# Designing a minibinder for a Geminocystaceae TIGR04376 family protein

The target is a TIGR04376 family protein from Geminocystaceae.

Target sequence: MGIFEDFSNFLESRLEEFLQSNPHLNLTIIAQELNTQKQDTTRLISSLELELKKIENDILNLGKEIQTWHKRIEKAKTAGRLDLATEAENRQSLLLNQGNLLWQKMEQNKQKIVKNKQLLISLETKQQEVNLKIAQLKAKEQNTDYSHTQNNQSSSSSYNSTDDLETKFHQWEIEQELQEMKNNLK

Starting binder sequence: SESSEREVEEIIKEITKKIEELERRFERLKERLSGSEEGKKKLQKAIIFGLFLFLSQVEEALEELGVPEDAREIVREFVFDELMELSPEFVS

The two are predicted to dock like this:
């Protein structure tokens, strides 16, 4: 199970716990937390991309040095100076060890970038879901106020005094079902 | 421009063919060398040398073709990404 899956499950569990414990709370606080995490993730991605450019430059410079020593090895062998060729081969071997570490560092850095870009997509998706739910709750509150002003009643007029609460629980129940479907996709 | 984009795409197609050749060479080296700890160390060094040799050949080819630095950067990023895909099994 990847770090990406663990983080998504953590966010949904926190949202679920929050909604069950405090069904009357405004989702705006949750949206602010998601925006903060989105900003932090964006800054980390930018930092990793700058580090990647430095690693790439280090690889290019090391490659020039490795090729220089390769040419020296060939010249020494052609000239019959096997003593110099052996010393140059030892130097090239050390540079190749450094190169291996740089390639590993580049790979690790790229994997971190990919994982954090996937996390950013998940945060954006969740933020859109929360913002949509906030907008739906605001629209239903406005319709309720409008209905009270005009004495018009919705199709569930027998529950007029509980329309706002029933709407909030209906929206919350839809979110619960979506959470259960995500959990059951195993 | 579109002319520059086509030139980069053609260069990337040629580089892709060369990367496929490099991958086949690495597989042959793996078959020859993977039986012992000393063979694995030689394989690792040969693969790293091959990656750097390939990178040097690409840089030299881009210079000979007179490719502008902006386009060279695009090609380098492609090459780094592709070479990293070759290296995970061979470098670890």

All structures and binding effects described here come from computational prediction, not from experiment.

## The helical face around target Trp103

Round 1 introduces E59V, F80W and D81N. The variant is predicted to perform far worse than the starting design, with no reliable binding pose. Binder Phe80 originally lies against target Glu56, Ile59, Leu60, Trp103 and Met106, where tryptophan may be too large. Binder Asp81 also gives up the charge that pairs with target Lys110, while binder Glu59 only grazed target Leu60.

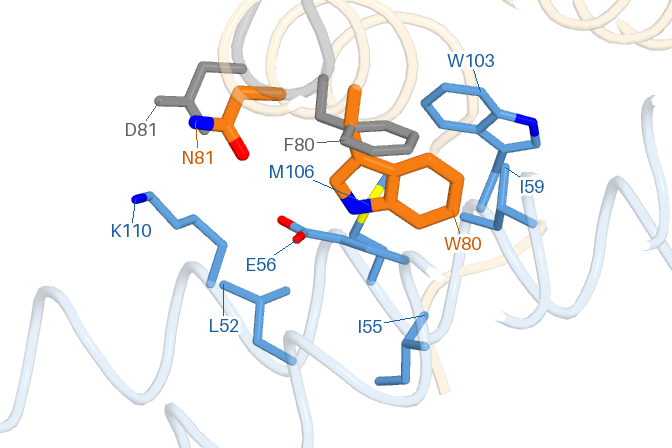
F80W and D81N overlaid on the earlier pose near target Ile59, Trp103 and Lys110, with old side chains gray, new ones orange and target residues blue. Dashes in these pictures mark polar contacts in a single prediction; some don't hold up in repeat predictions, and the text doesn't count them.

In round 2, the D81Y and L83W variant loses much of its predicted strength, and its placement becomes uncertain. Tyrosine cannot form the salt bridge to target Lys110, and tryptophan may crowd the spot where binder Leu83 meets target Trp103.

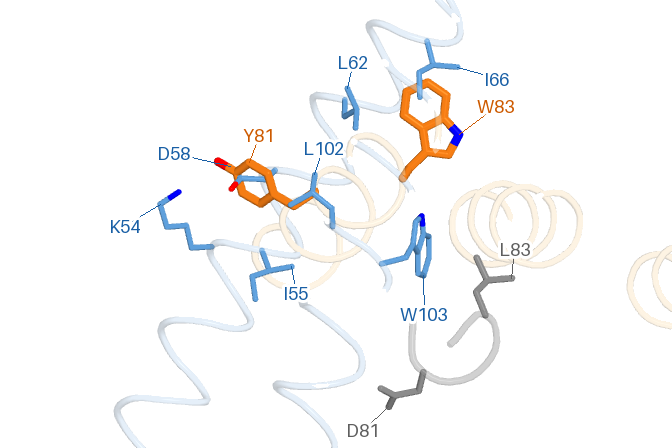
D81Y and L83W overlaid on the earlier pose, with target Ile55, Leu62, Leu102 and Trp103.

Once round 3 introduces L55H, S56H and D81P, the modelled interaction weakens sharply and no dependable pose remains. Polar rings replace binder Leu55 and Ser56, which rest on target Leu60 and Gln67. Proline, lacking a backbone NH, may also distort the binder's third helix.

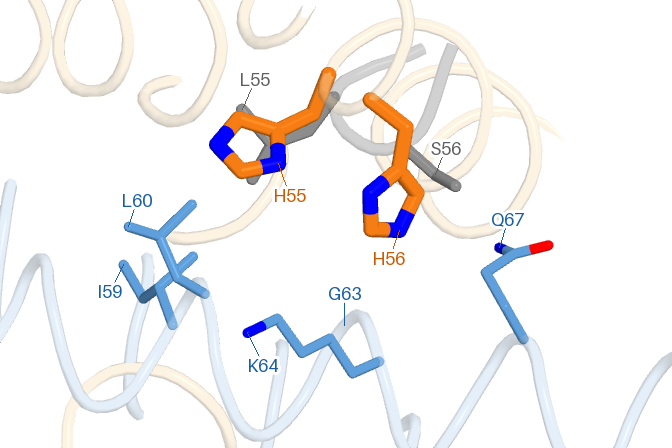
S56H and L55H overlaid on the earlier pose, with target Leu60, Gly63 and Gln67.

With I48Q and M84Y in round 4, predicted binding deteriorates greatly, leaving the pose unresolved. Binder Ile48 covers target Leu96 and Asn100, and polar glutamine probably suits the leucine poorly. Rigid tyrosine may not fit where flexible Met84 lies along target Trp103, Met106, Glu107 and Lys110.

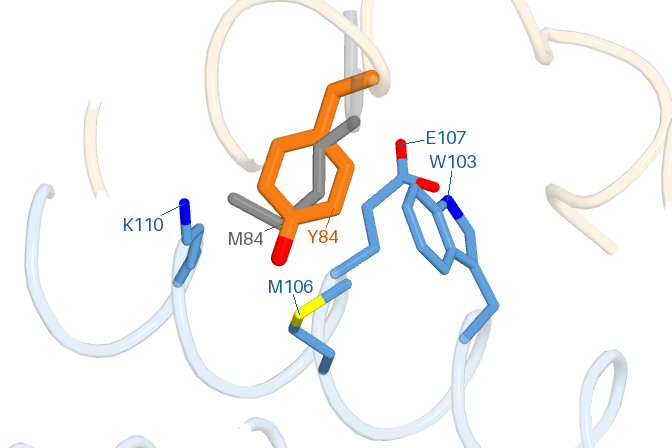
M84Y beside target Trp103, Met106, Glu107 and Lys110.

If the binder receives L51M and M84S, as in round 5, it is predicted to bind much more strongly. Binder Met51 keeps leucine's contact with target Trp103, and Ser84 trades methionine's broad packing for hydrogen bonds to target Trp103 and Glu107. Elsewhere, binder Glu60 gains a hydrogen bond to target Gln67, and binder Val91 reaches Trp103. The helices may be seating better, though neither substitution can be credited alone. Both are carried forward.

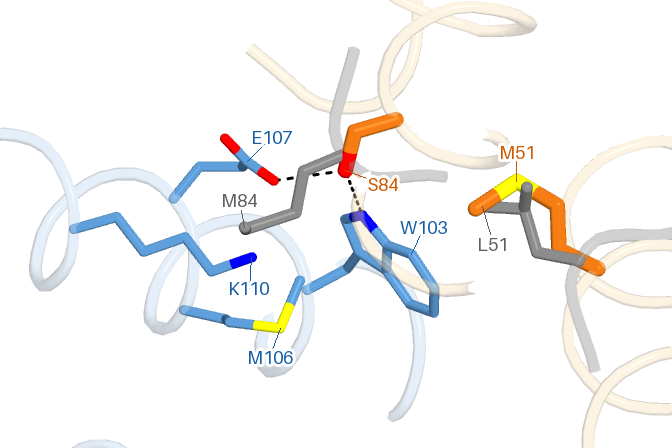
M84S and L51M with target Trp103, Met106, Glu107 and Lys110.

## The rim and the binder's terminal loop

For the E77V and F90Y variant of round 6, we would expect binding far weaker than that of the best design so far. Valine removes the like-charge pairing of binder Glu77 with target Glu56 but makes no lasting contact. Binder Phe90 skims target Asn100 and Gln104, and tyrosine skims only Asn100. These small changes do not explain the loss.

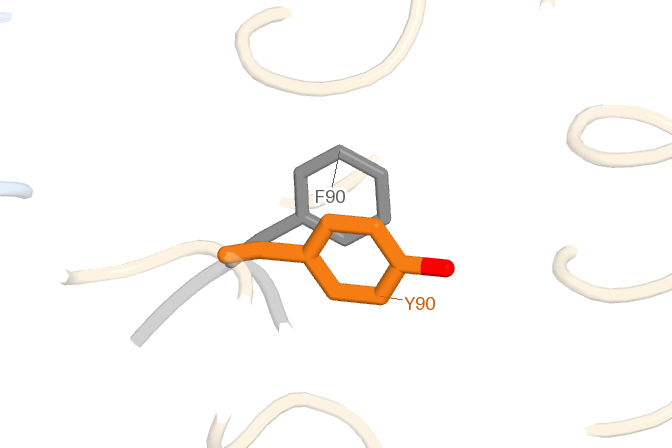
F90Y, with no target residue near enough to be drawn.

Round 7 combines E37P, K45Q and S87H, and the variant is predicted to outperform the best design so far. Binder Lys45 hydrogen-bonded only to target Ser93. Glutamine, both donor and acceptor, bonds to that residue's side chain and backbone and to target Asn97, while resting against target Leu96. Binder His87 adds a hydrogen bond to target Asn100 where serine had no regular partner. Binder position 37 stays off the interface, and Val91 leaves target Trp103. The new bonds plausibly help, and all three substitutions are kept.

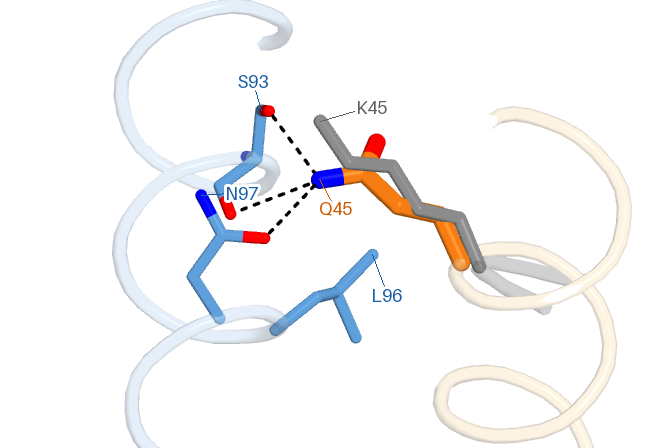
K45Q with target Ser93, Leu96 and Asn97.

## The binder's second helix and its neighbours

The interaction made by round 8's F49A and S56E variant loses considerable predicted strength, with no trustworthy pose. Alanine removes the binder ring that spans target Ile66, His70, Gln92 and Leu96. Glutamate puts bulk and charge where binder Ser56 sits against target Gly63 and Gln67, probably a tight space.

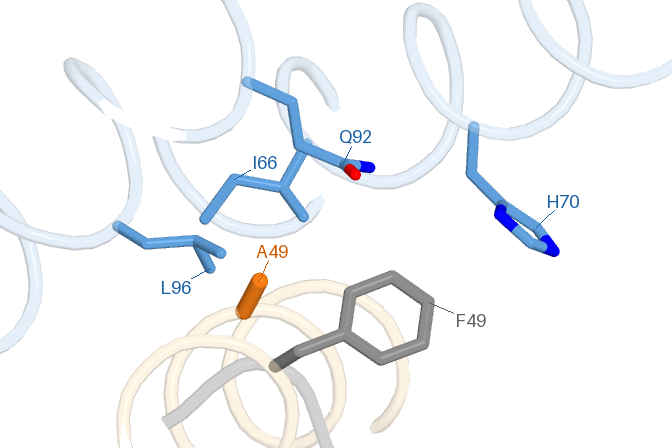
F49A overlaid on the earlier pose, with target Ile66, His70, Gln92 and Leu96.

Once E77N and F80H enter in round 9, the computed interaction weakens drastically and the binder cannot be placed reliably. Asparagine removes binder Glu77's charge near target Glu56. Histidine keeps a ring at binder position 80, but a polar one, likely a poor match for target Ile59, Leu60 and Met106.

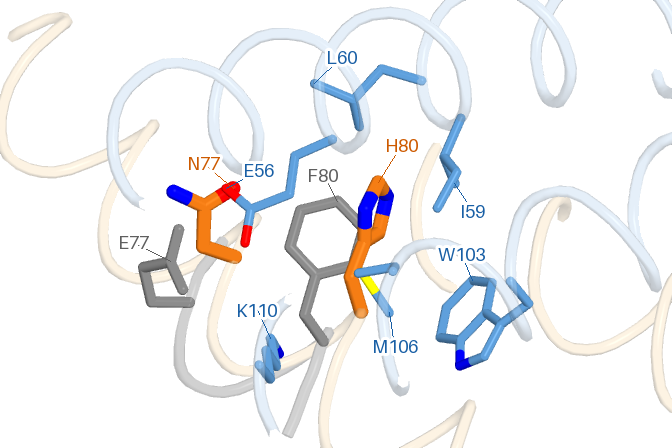
F80H and E77N overlaid on the earlier pose, with target Glu56, Ile59, Trp103 and Met106.

Round 10 tests Q45Y, F49T and M51Q, and predicted binding deteriorates severely. Binder Tyr45 loses glutamine's hydrogen bonds, Thr49 only brushes target His70, Gln92 and Leu96, and Gln51 lets go of target Trp103. Binder Glu59 also leaves target Leu60. New contacts from binder Leu53 to target His70 and binder Glu77 to target Lys110 apparently cannot compensate.

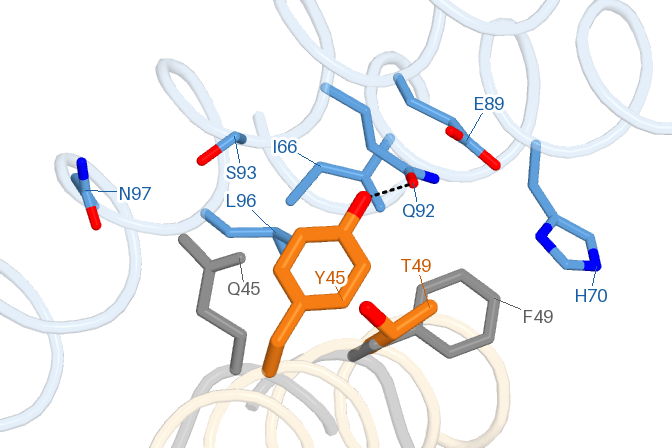
Q45Y and F49T with target His70, Gln92, Ser93, Leu96 and Asn97.

## Around target Asn100 and Glu107

If H87L and V91Y are made, as in round 11, the binder is expected to bind less strongly. Binder Leu87 leans on target Trp103 instead of hydrogen-bonding to target Asn100. Binder Tyr91 takes over that bond and touches Asn100, where valine had no stable contact. The contacts alone do not account for the decline.

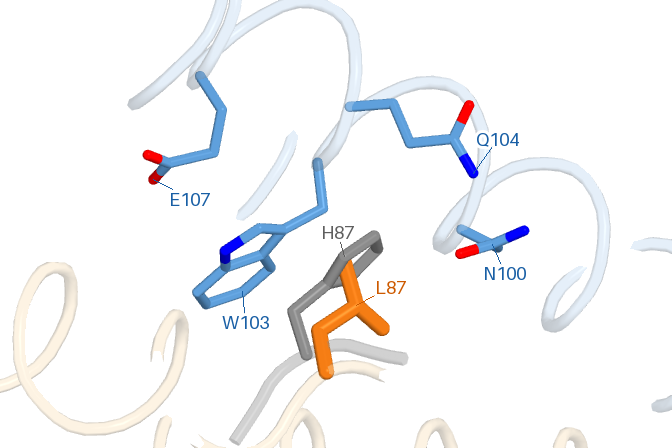
H87L with target Asn100, Trp103, Gln104 and Glu107.

For round 12's I48K, S56N and S84E variant, we would expect much weaker binding, and no convincing pose emerges. Lysine brings charge to the binder's contact with target Leu96, and asparagine adds bulk opposite target Gly63. Glutamate replaces binder Ser84, a hydrogen-bond partner of target Trp103, and may repel target Glu107.

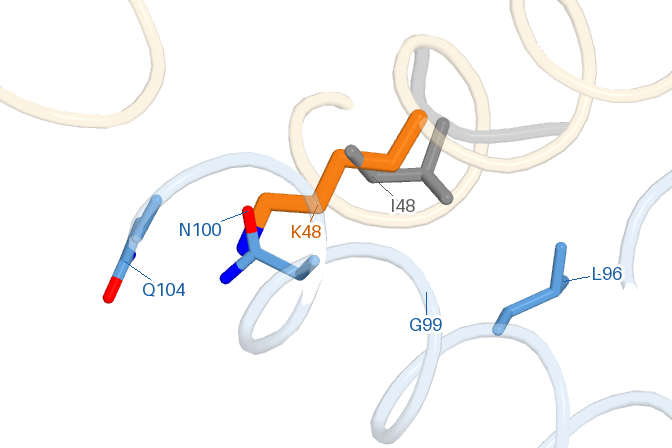
I48K overlaid on the earlier pose, with target Leu96, Gly99 and Asn100.

Round 13 restores two starting residues through Q45K and S84M, and predicted performance is on par with the best design so far. Binder Lys45 bonds only to target Ser93, while Met84 regains its packing from target Trp103 to Lys110. Binder Glu77 pairs with Lys110, and binder Glu60 loses target Gln67. Either these effects offset each other or the earlier gains owe more to the accompanying substitutions. Gln45 and Ser84 stay.

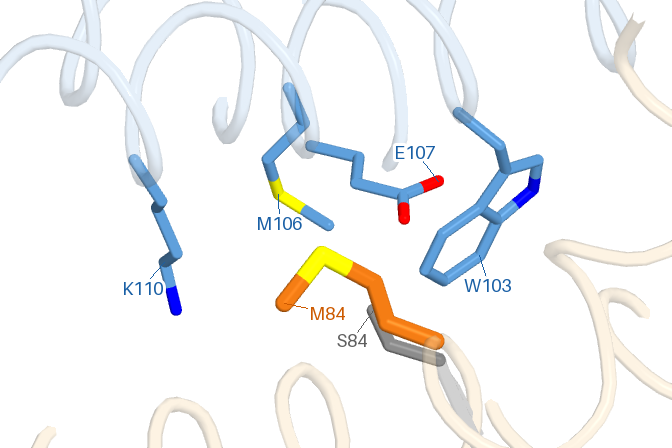
S84M with target Trp103, Met106, Glu107 and Lys110.

## From target Ile66 to Lys110

In round 14, the interaction made by the F49R and S56A variant gains predicted strength. Binder Arg49 gives up phenylalanine's contacts with target Ile66 and His70, but still lies against target Leu96 and hydrogen-bonds to target Gln92. Binder Ala56 keeps serine's contact with target Gln67, though not Gly63. Binder Leu53 now reaches Ile66 and His70, and binder Leu55 reaches target Ile59. Neighbours thus seem able to cover the vacated surface, while arginine retains a reach that alanine and threonine lack. Both substitutions are carried forward.

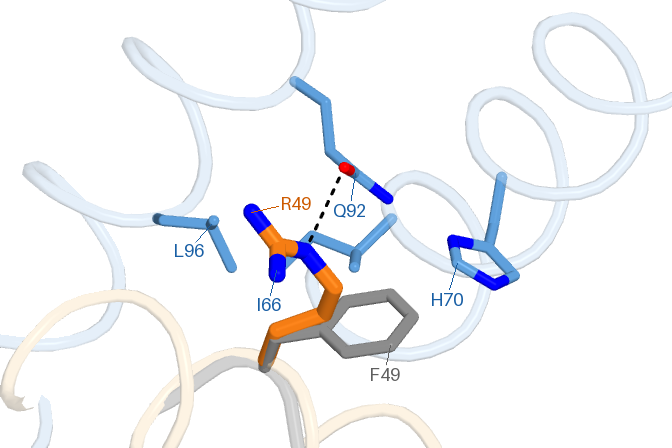
F49R with target Ile66, His70, Gln92 and Leu96.

Once round 15 introduces I48Q and L53Q, the modelled interaction weakens greatly and lacks a credible pose. Binder Ile48 covers target Leu96 and Asn100, and binder Leu53 covers target Ile66, Gln67 and His70. Burying amides in both places is probably costly.

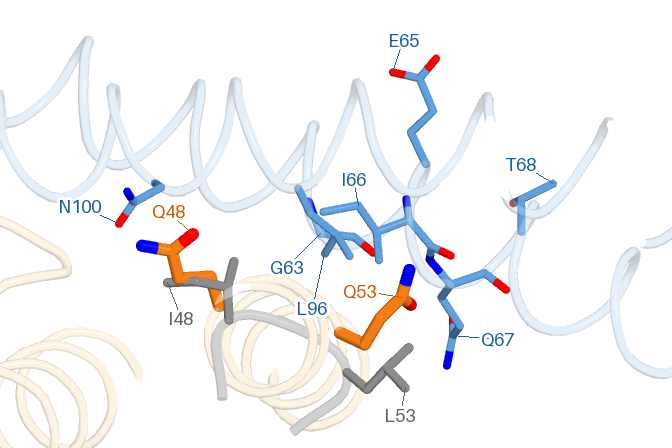
L53Q and I48Q overlaid on the earlier pose, with target Ile66, Gln67, Leu96 and Asn100.

With D81A and F90I in round 16, predicted binding is about unchanged, and neither substitution is kept. Binder Ala81 loses the salt bridge to target Lys110, and Ile90 just grazes target Gln104, where phenylalanine had no persistent contact. The bridge appears dispensable here, so its loss alone is unlikely to explain the first three rounds.

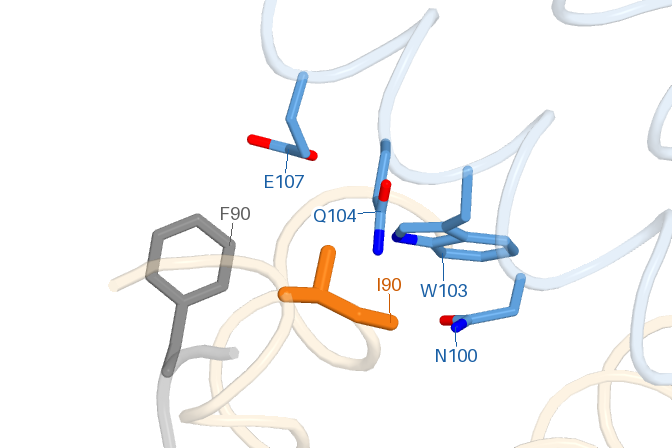
F90I, with the old binder overlaid on the new pose, near target Asn100, Trp103 and Gln104.

## What the target asks of a binder

The best design overall comes from round 14 and carries E37P, K45Q, F49R, L51M, S56A, M84S and S87H. It is predicted to bind far better than the starting design, with a confidently modelled interface.

Final binder sequence: SESSEREVEEIIKEITKKIEELERRFERLKERLSGSPEGKKKLQQAIIRGMFLFLAQVEEALEELGVPEDAREIVREFVFDELSELHPEFVS

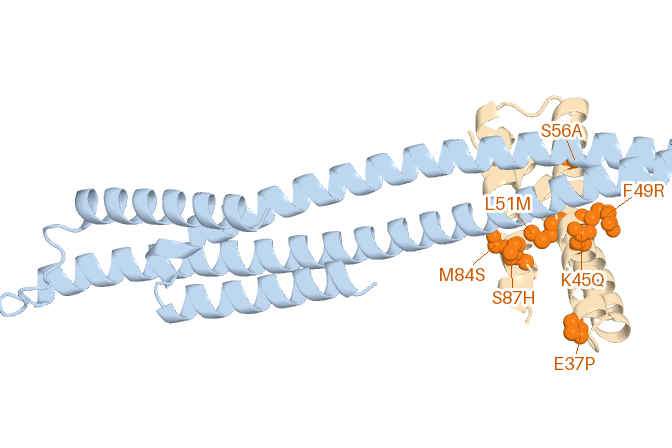
The final complex, with the target pale blue, the binder pale orange and side chains that differ from the start as orange spheres.

The predictions favor a nonpolar core. Binder Phe52, never varied, spans target Ile59, Leu62, Gly63, Ile66, Gly99 and Trp103. Binder Met51, Phe80 and Leu83 also surround Trp103, while Ile48 covers target Leu96, Leu53 covers target Ile66 and His70, and Leu55 covers target Ile59 and Leu60. Binder position 56 appears to need a small residue such as alanine or serine, and position 84 accepts serine or methionine.

At the rim, they favor side chains that can both pack and hydrogen-bond: binder Arg49 toward target Gln92, His87 toward target Asn100, and glutamine or lysine at 45 toward target Ser93. The charge at binder position 81 seems optional.

They disfavor polar replacements at binder positions 48, 51, 53, 55 and 80, larger rings at 80 and 83, bulk at 56, short side chains at 49, and tyrosine or glutamate at 84. Every substitution was tested in combination, so these individual preferences remain inferences.